The starting design was a 67-residue helical minibinder directed at a SpoIIAA-like protein from Flexibacter flexilis DSM 6793, or possibly one domain of it. All structures and binding effects here are model predictions, and none is an experimental finding.

Target: MEILYTNKFVEFSRLQAGVMQVKYLSQSPTDHDFDEYLSYLDKIYALGENFFMILDLRLAGSYMATAHRVKLGNWLKINQEKMKKHNKGAAFVSGSIVHQLIMKAVFAIQHYPVEYTIVRTDLEVDRWLASKGIIR

Starting design: QSAREELEEAIEELAEFIRMLYRALNGGDEEADEYFGDWSKEELYDFAEDLKSILKELERKLEEEAQ

Folding the sequences together gives this model.
């Protein structure tokens, strides 16, 4: 595992070849931290690599401020073609029913551009990756 | 599942959850311990208001589907 970037809100890492991770941390982001997060997403997709994405929400707070949710939704809309090209599939990791409820609502408003699943544990992440031909 | 059914399901689930949050805020200090034991009433209120914003967007999207 190689840590690529971190601030108080997120940690970006390469878990292994073909697998990227965004781990959300417990602090609510400032506007600056959130903008850096989106900027680093831009950098990840600019690498020209194809990858599976793990989005680990297990440390995240229960909600995202409305302004940040809107910015993320706009980012997804603008970048959907890059995502379809490079993101081979995503797994969101959370055992929180609150996170799952919010994701269901948000993705009903703005569909996530690539195939995704919601899993609860590292074991389920490993099983999902194995189903994609990735052994950890 | 159709886009309309997906929106209707999300609205129903979110509205029920928001009602639970306001019940916790209005019923005094006995809250849903499982989810919010450490939260202040101010944090719960802000959270409920953010969820109401999402609910309004879902409802608007559903109205667009009905046209």
């Amino acid at each position: 595992m190689e840590i690529l970037y971190t601030n108080k809100f997120v940690e970006f890492s390469r878990l292994q070849a073909g697998v990227m991770q965004v781990k959300y941390l417990s602090q609510s982001p400032t506007d600056h931290d959130f903008d850096e997060y989106l900027s680093y997403l831009d950098k990840i997709y600019a690498l020209g690599e194809n990858f599976f994405m793990i989005l680990d929400l297990r440390l995240a707070g229960s909600y995202m401020a409305t302004a940040h949710r809107v910015k993320l939704g706009n980012w997804l809309k603008i970048n959907q073609e890059k995502m379809k090209k490079h993101n081979k599939g995503a797994a969101f990791v959370s055992g929180s029913i609150v996170h799952q409820l919010i994701m269901k609502a948000v993705f009903a408003i703005q569909h996530y551009p690539v195939e995704y699943t919601i899993v609860r544990t590292d074991l389920e992440v490993d099983r999902w990756l194995a189903s994609k031909g990735i052994i950890r | 599942q159709s886009a309309r059914e997906e929106l209707e399901e999300a609205i129903e689930e979110l509205a029920e959850f928001i009602r639970m949050l306001y019940r916790a805020l209005n019923g005094g200090d006995e809250e849903a311990d499982e989810y919010f034991g450490d939260w202040s009433k101010e944090e719960l209120y802000d959270f409920a208001e953010d969820l109401k914003s999402i609910l309004k967007e879902l409802e608007r999207k559903l109205e667009e589907e009905a046209q």

The binder laid its first and third helices against a largely hydrophobic helical stretch of the target, from I97 to I109. Helix 1 ran past the target's L101, K104 and A108, while helix 3 covered its Y63, T66, R69, I102 and I109. The binder's Y35 and W39 added contacts at one end. Each variant was built on the template, meaning the best design so far. Replacements always refer to the binder.

## Variant 1: E9M+S53A

E9 formed a salt bridge with the target's K104, and S53 grazed its T66 and R69. Following E9M+S53A, the binder was predicted to bind less tightly. No reliable pose emerged. The lost charge pairing may have mattered, but the replacements were not tested separately.

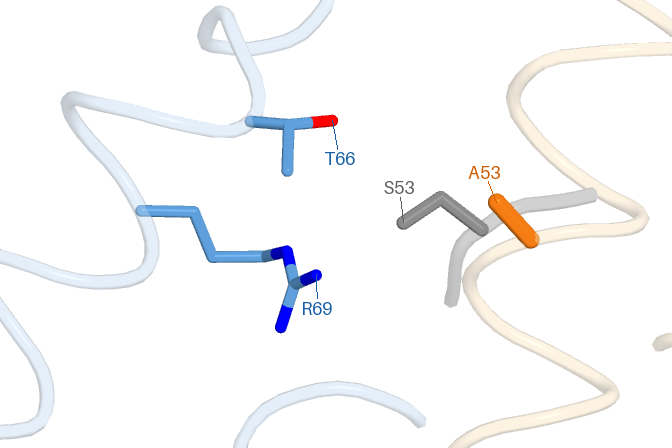
S53A beside the target's T66 and R69, with the old side chain gray, the new one orange and target residues blue. Each close-up shows one of several predicted models, with close polar atoms joined by dashes; the text follows the consensus of the predictions, so the two can differ.

## Variant 2: E13F

E13 lay against the target's K104 and formed a salt bridge with it. The binder was modified through E13F, and its computed affinity fell sharply. It could not be placed with confidence. Phenylalanine cannot supply the negative charge that probably made glutamate a good partner for this lysine.

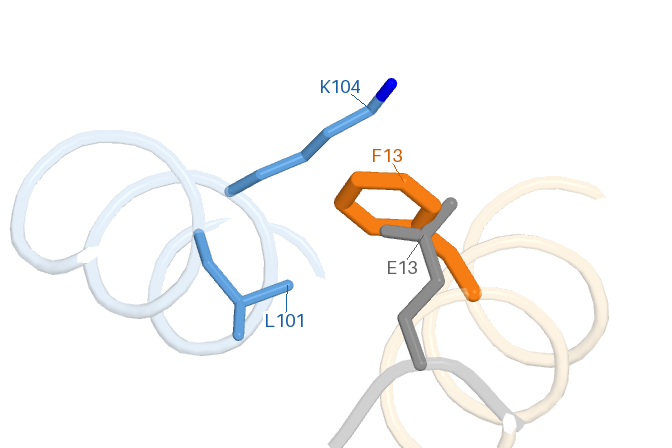
E13F with the target's L101 and K104.

## Variant 3: E6Q+L14D

E6 rested on the target's A108, and L14 on its L101. With E6Q+L14D in place, the binder appeared in the prediction to fall far short of the template. Its pose was uncertain. Burying aspartate against leucine would be costly, although E6Q may also have contributed.

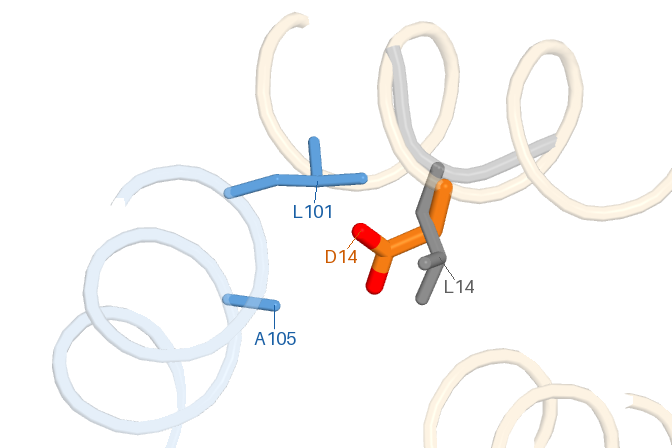
L14D near the target's L101 and A105, with the variant laid onto the earlier design's pose.

## Variant 4: D50A

D50 leaned on the target's Y63 and hydrogen-bonded to its T66. D50A seemed to diminish predicted affinity greatly, and no dependable complex was obtained. Alanine has no side-chain oxygen to accept that hydrogen bond, so the binder probably lost a polar anchor.

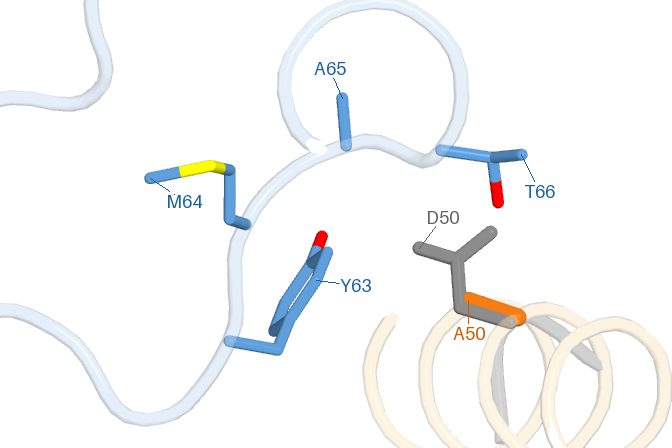
D50A near the target's Y63, M64, A65 and T66, with the variant overlaid on the earlier design's pose.

## Variant 5: E6L+L58F

E6 touched the target's A108, while L58 sat against its A105 and I109. In terms of modelled binding, E6L+L58F was a large step backward. The binding mode was left unresolved. An aromatic ring may have been too bulky against the target helix, though its effect could not be separated from that of E6L.

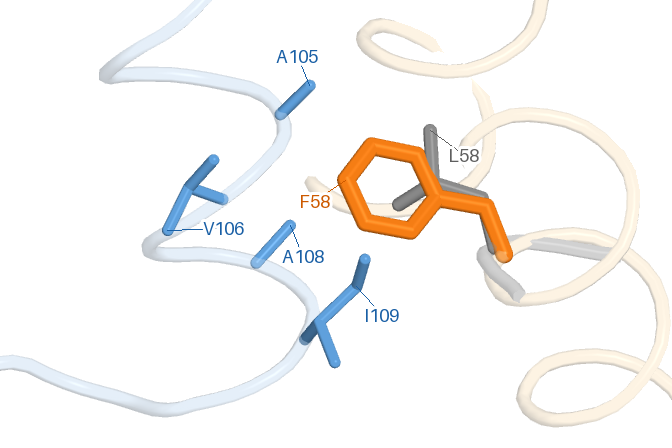
L58F by the target's A105, V106, A108 and I109, with the variant superimposed on the earlier design's pose.

## Variant 6: E13I+L14M

E13 paired with the target's K104, and L14 contacted its L101. After E13I+L14M, the expected affinity was much lower, with no trustworthy pose. As in variant 2, a hydrophobic residue had displaced the salt-bridging glutamate, which could explain the loss without any effect from L14M.

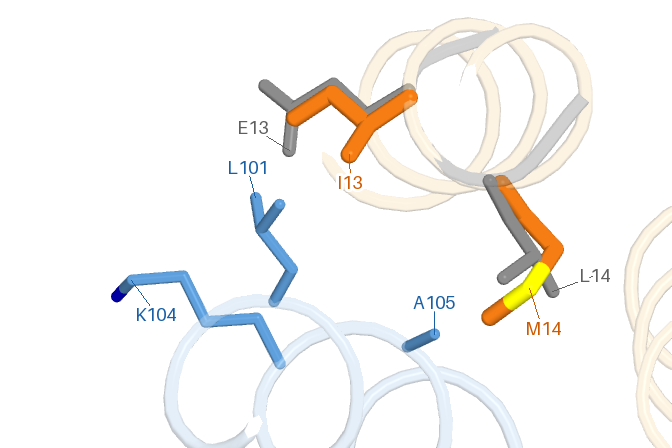
E13I and L14M with the target's L101, K104 and A105.

## Variant 7: L7F+L58M

L7 met the target's A108, and L58 its A105 and I109. Following L7F+L58M, the binder was expected to bind far less tightly. It found no settled position. Both new side chains remained hydrophobic, which suggests that shape mattered in this region as well.

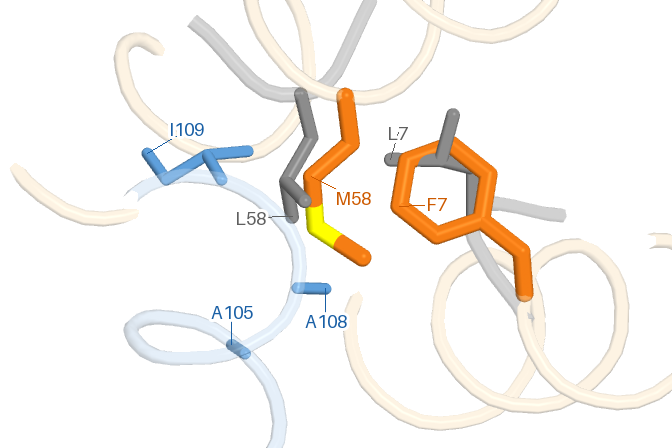
L7F and L58M with the target's A105, A108 and I109.

## Variant 8: E9D+E57D

E9 formed a salt bridge with the target's K104, and E57 formed one with its R69 while touching its I109. E9D+E57D shortened both acids, and computed affinity held roughly steady. D57 kept its predecessor's contacts, whereas D9 scarcely reached the lysine. A close salt bridge from position 9 thus looked dispensable, at least while the charge remained. The template was unchanged.

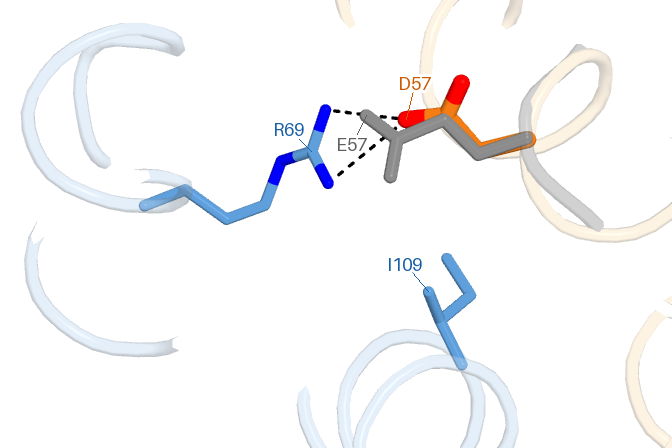
E57D with the target's R69 and I109.

## Variant 9: L7F+D50Y

L7 lay on the target's A108, while D50 contacted its Y63 and hydrogen-bonded to its T66. With L7F+D50Y in place, the modelled binder badly underperformed the template and had no convincing pose. Tyrosine was probably a poor substitute for the compact acid, given the result of D50A. The share due to L7F remained unknown.

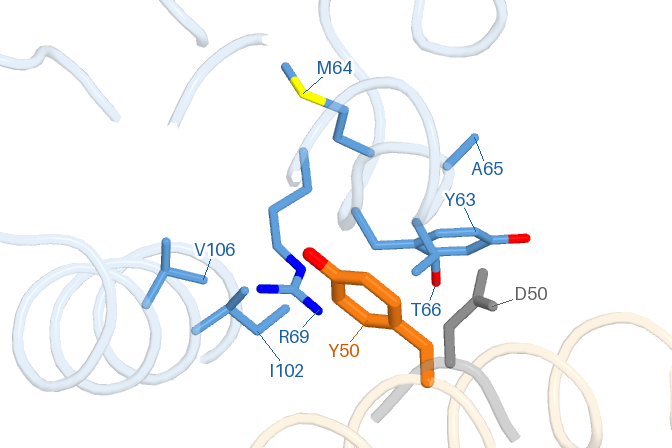
D50Y with the target's Y63, M64, A65, T66, R69, I102 and V106.

## Variant 10: F17Y

F17 covered the target's V98 and L101. F17Y seemed to reduce predicted affinity, and the binder's placement became uncertain. The only addition was a hydroxyl, which may have been hard to accommodate against nonpolar side chains that offered it no hydrogen bond.

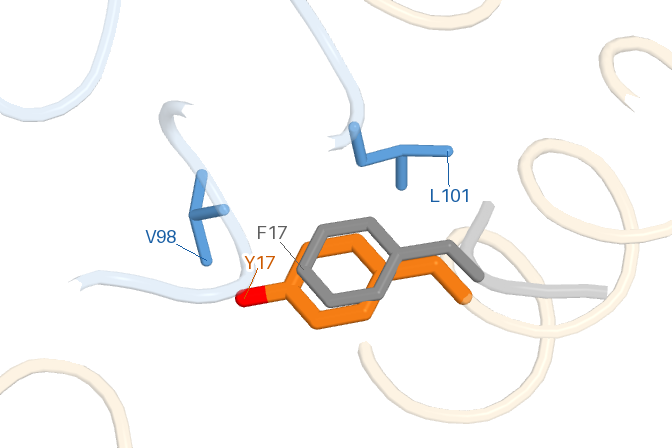
F17Y with the target's V98 and L101.

## Variant 11: A3R

A3, near the start of helix 1, made no steady contact with the target. In terms of computed binding, A3R was an improvement. The arginine hydrogen-bonded to the backbone of the target's A108, and both rested against and hydrogen-bonded to its H111. Its length apparently let it reach polar groups at the edge of the site. This variant became the template.

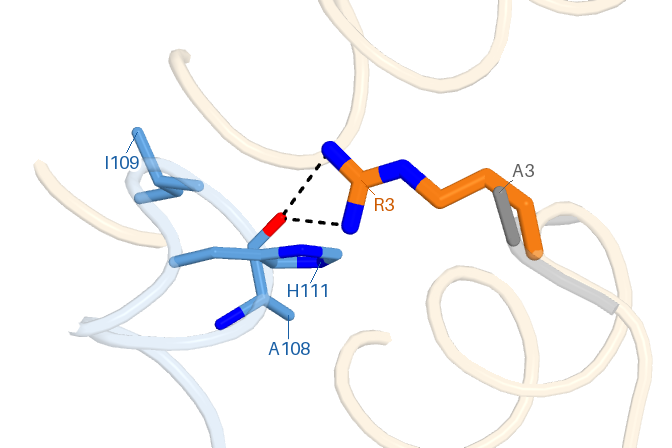
A3R with the target's A108, I109 and H111.

## Variant 12: L58M

L58 rested against the target's A105 and I109. After L58M, now made alone, the predicted affinity was far lower and no clear pose remained. Methionine is longer and more flexible than leucine, so the position may have had little room for extra reach. This replacement could by itself have accounted for variant 7.

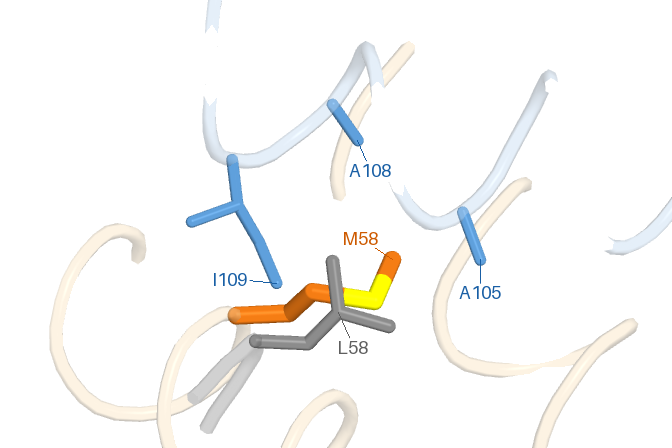
L58M with the target's A105, A108 and I109.

## Variant 13: D50E+E57M

D50 hydrogen-bonded to the target's T66 beside its Y63, and E57 paired with its R69 and touched its I109. Following D50E+E57M, the binder was predicted to bind much more weakly. It could not be positioned reliably. The longer acid may have misplaced the hydrogen bond, the methionine could not form a salt bridge, and either could have been responsible.

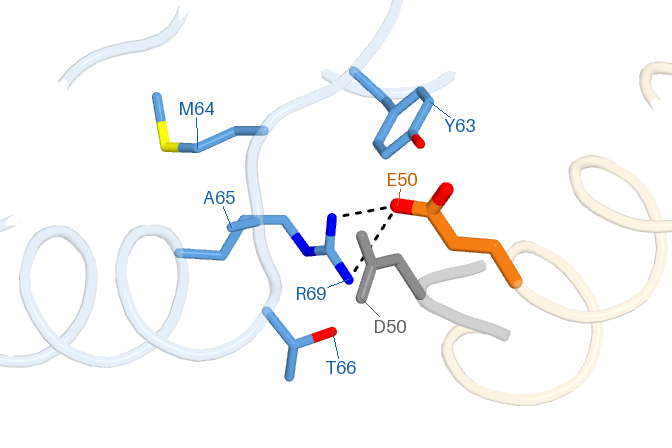
D50E with the target's Y63, M64, A65, T66 and R69.

## Variant 14: I54L

I54 lay against the target's R69. With the binder modified through I54L, modelled affinity rose. L54 kept that contact and also reached the target's A105 and V106. Elsewhere, the binder's R3 gained a hydrogen bond to the backbone of the target's I109, while the binder's K61 eased away from that residue. Leucine branches farther from the backbone than isoleucine, which probably fitted this hydrophobic patch better. I54L was carried forward.

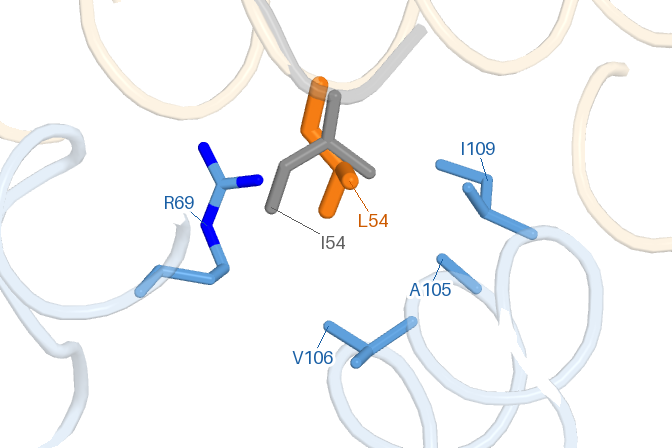
I54L with the target's R69, A105, V106 and I109.

## Variant 15: L54F

L54 contacted the target's R69, A105 and V106. With L54F in place, the binder appeared to trail the template in predicted binding. The ring added contacts with the target's I102 and I109, and the binder's A10 settled on the target's A105. However, the binder's F47 and L51 lost the target's I102, and D50 lost its hydrogen bond. The larger residue seems to have gained contacts at its neighbours' expense.

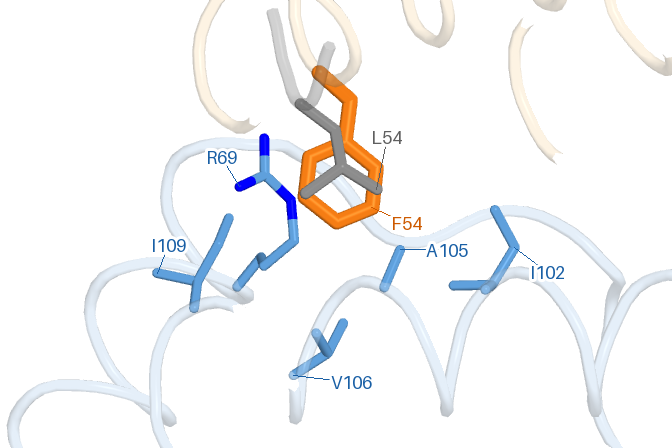
L54F with the target's R69, I102, A105, V106 and I109.

## Variant 16: K61M

K61 only brushed the target's I109. K61M seemed to weaken computed affinity. M61 and the binder's L54 both packed against that isoleucine, and the binder's Y35 reached the target's V98. Meanwhile, R3 lost its hydrogen bond to the target's I109 backbone, and F47 left the target's S62. These losses may have outweighed the gains, but the contacts gave no clear explanation.

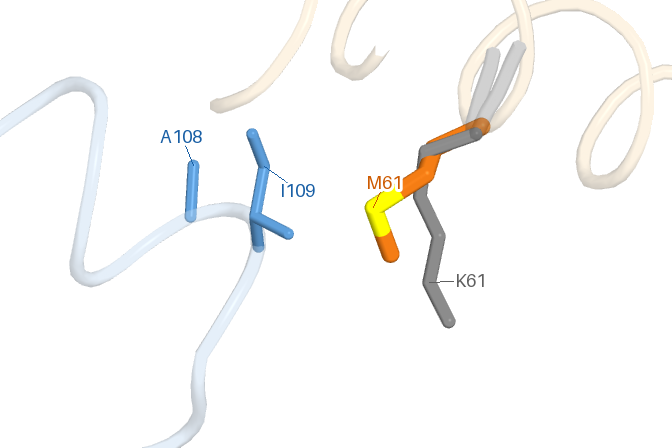
K61M with the target's A108 and I109.

## Variant 17: A10E+E13D

A10 lightly touched the target's A105 and A108, and E13 was paired with its K104. In terms of predicted binding, A10E+E13D was a major setback. E10 lay against the target's K104 and A105, while D13 only skimmed its L101. Neither D13 nor the binder's E9 now formed a salt bridge with the lysine, and F47 lost the target's S62. Aspartate was probably too short, and E10 may have disturbed the pairing too.

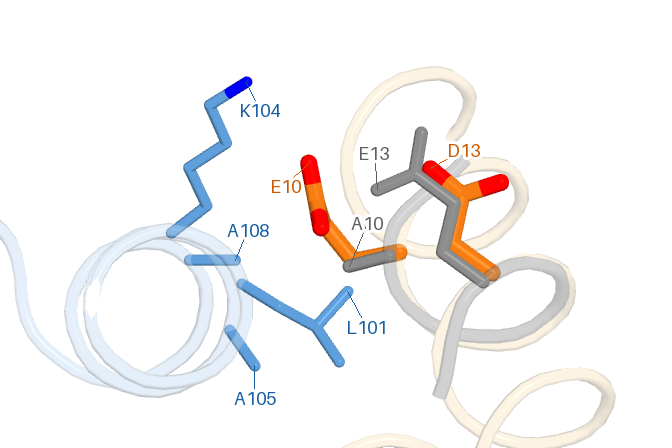
A10E and E13D with the target's L101, K104, A105 and A108.

## Variant 18: F17L+S53I

F17 sat on the target's V98 and L101, and S53 made only glancing contact with its T66 and R69. After F17L+S53I, the expected affinity was higher. L17 stayed on the target's V98, and I53 packed against its T66. The binder's E13 gained contact with the target's L101, while E57 lost contact with the target's I109. Leucine kept position 17 nonpolar, and isoleucine plausibly suited the threonine's methyl group, but neither was tested alone. Both entered the template.

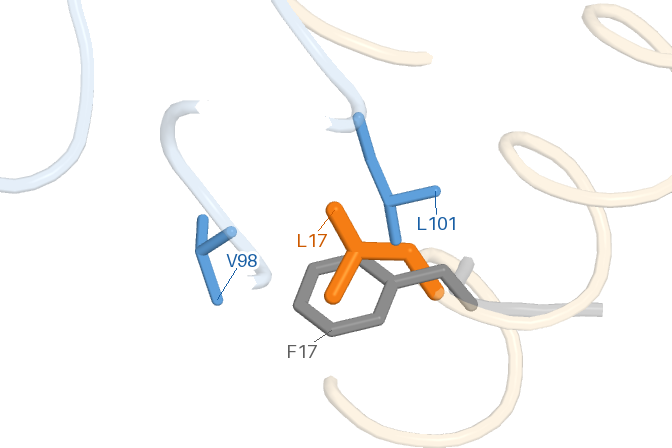
F17L with the target's V98 and L101.

## Variant 19: A10V+L58A

A10 by now rested on the target's A105, and L58 on its A105 and I109. Following A10V+L58A, the binder was predicted to bind more tightly. V10 contacted the target's K104 and A105, while A58 retained only its I109. The binder's E6 and Y35 let go of the target's A108 and I97, respectively. Bulk may have been usefully shifted from helix 3 to helix 1 around the target's A105, although neither replacement could be credited alone. Both were kept.

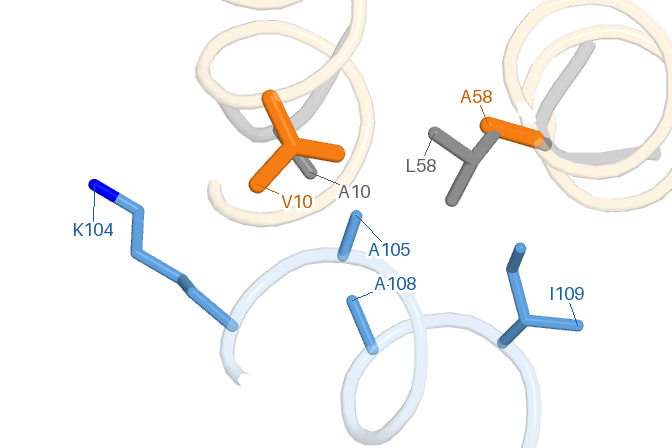
A10V and L58A with the target's K104, A105, A108 and I109.

## The final design

Variant 19 was the best overall and carried A3R+A10V+F17L+S53I+I54L+L58A. It was predicted to bind far better than the starting design, with a confidently modelled interface.

Final design: QSRREELEEVIEELAELIRMLYRALNGGDEEADEYFGDWSKEELYDFAEDLKILLKEAERKLEEEAQ

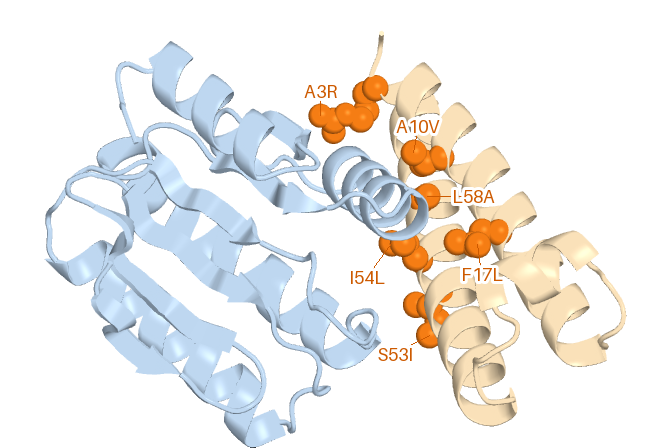
The whole final complex, with the target pale blue, the binder pale orange and side chains that differ from the start as orange spheres.

## What the target wanted

The predictions favored closely fitted nonpolar side chains over the target's hydrophobic helix. In the final design, the binder's L14 and L17 covered the target's L101, with L17 also on its V98. The binder's F47 and L51 met the target's I102, and L7 met its A108. Leucine suited position 54, against the target's R69, A105 and V106, better than isoleucine or phenylalanine. Valine at 10 with alanine at 58, and leucine at 17 with isoleucine at 53, were favored as pairs.

Around that core, the predictions favored glutamate at 13 for the target's K104, aspartate at 50 for its T66, and arginine at 3 for its backbone at A108. Either acid served at 57, opposite the target's R69, and aspartate was tolerated at 9 in the same variant.

The changes to avoid, by these predictions, were replacing E13 or D50, adding a hydroxyl to the ring at 17, and placing methionine at 58 or 61. Acids at 10 or 14 and phenylalanine at 7 or 58 were also suspect, though seen only in combination. Extra hydrophobic contact did not reliably improve predicted binding, and it fared poorly where existing hydrogen bonds were lost.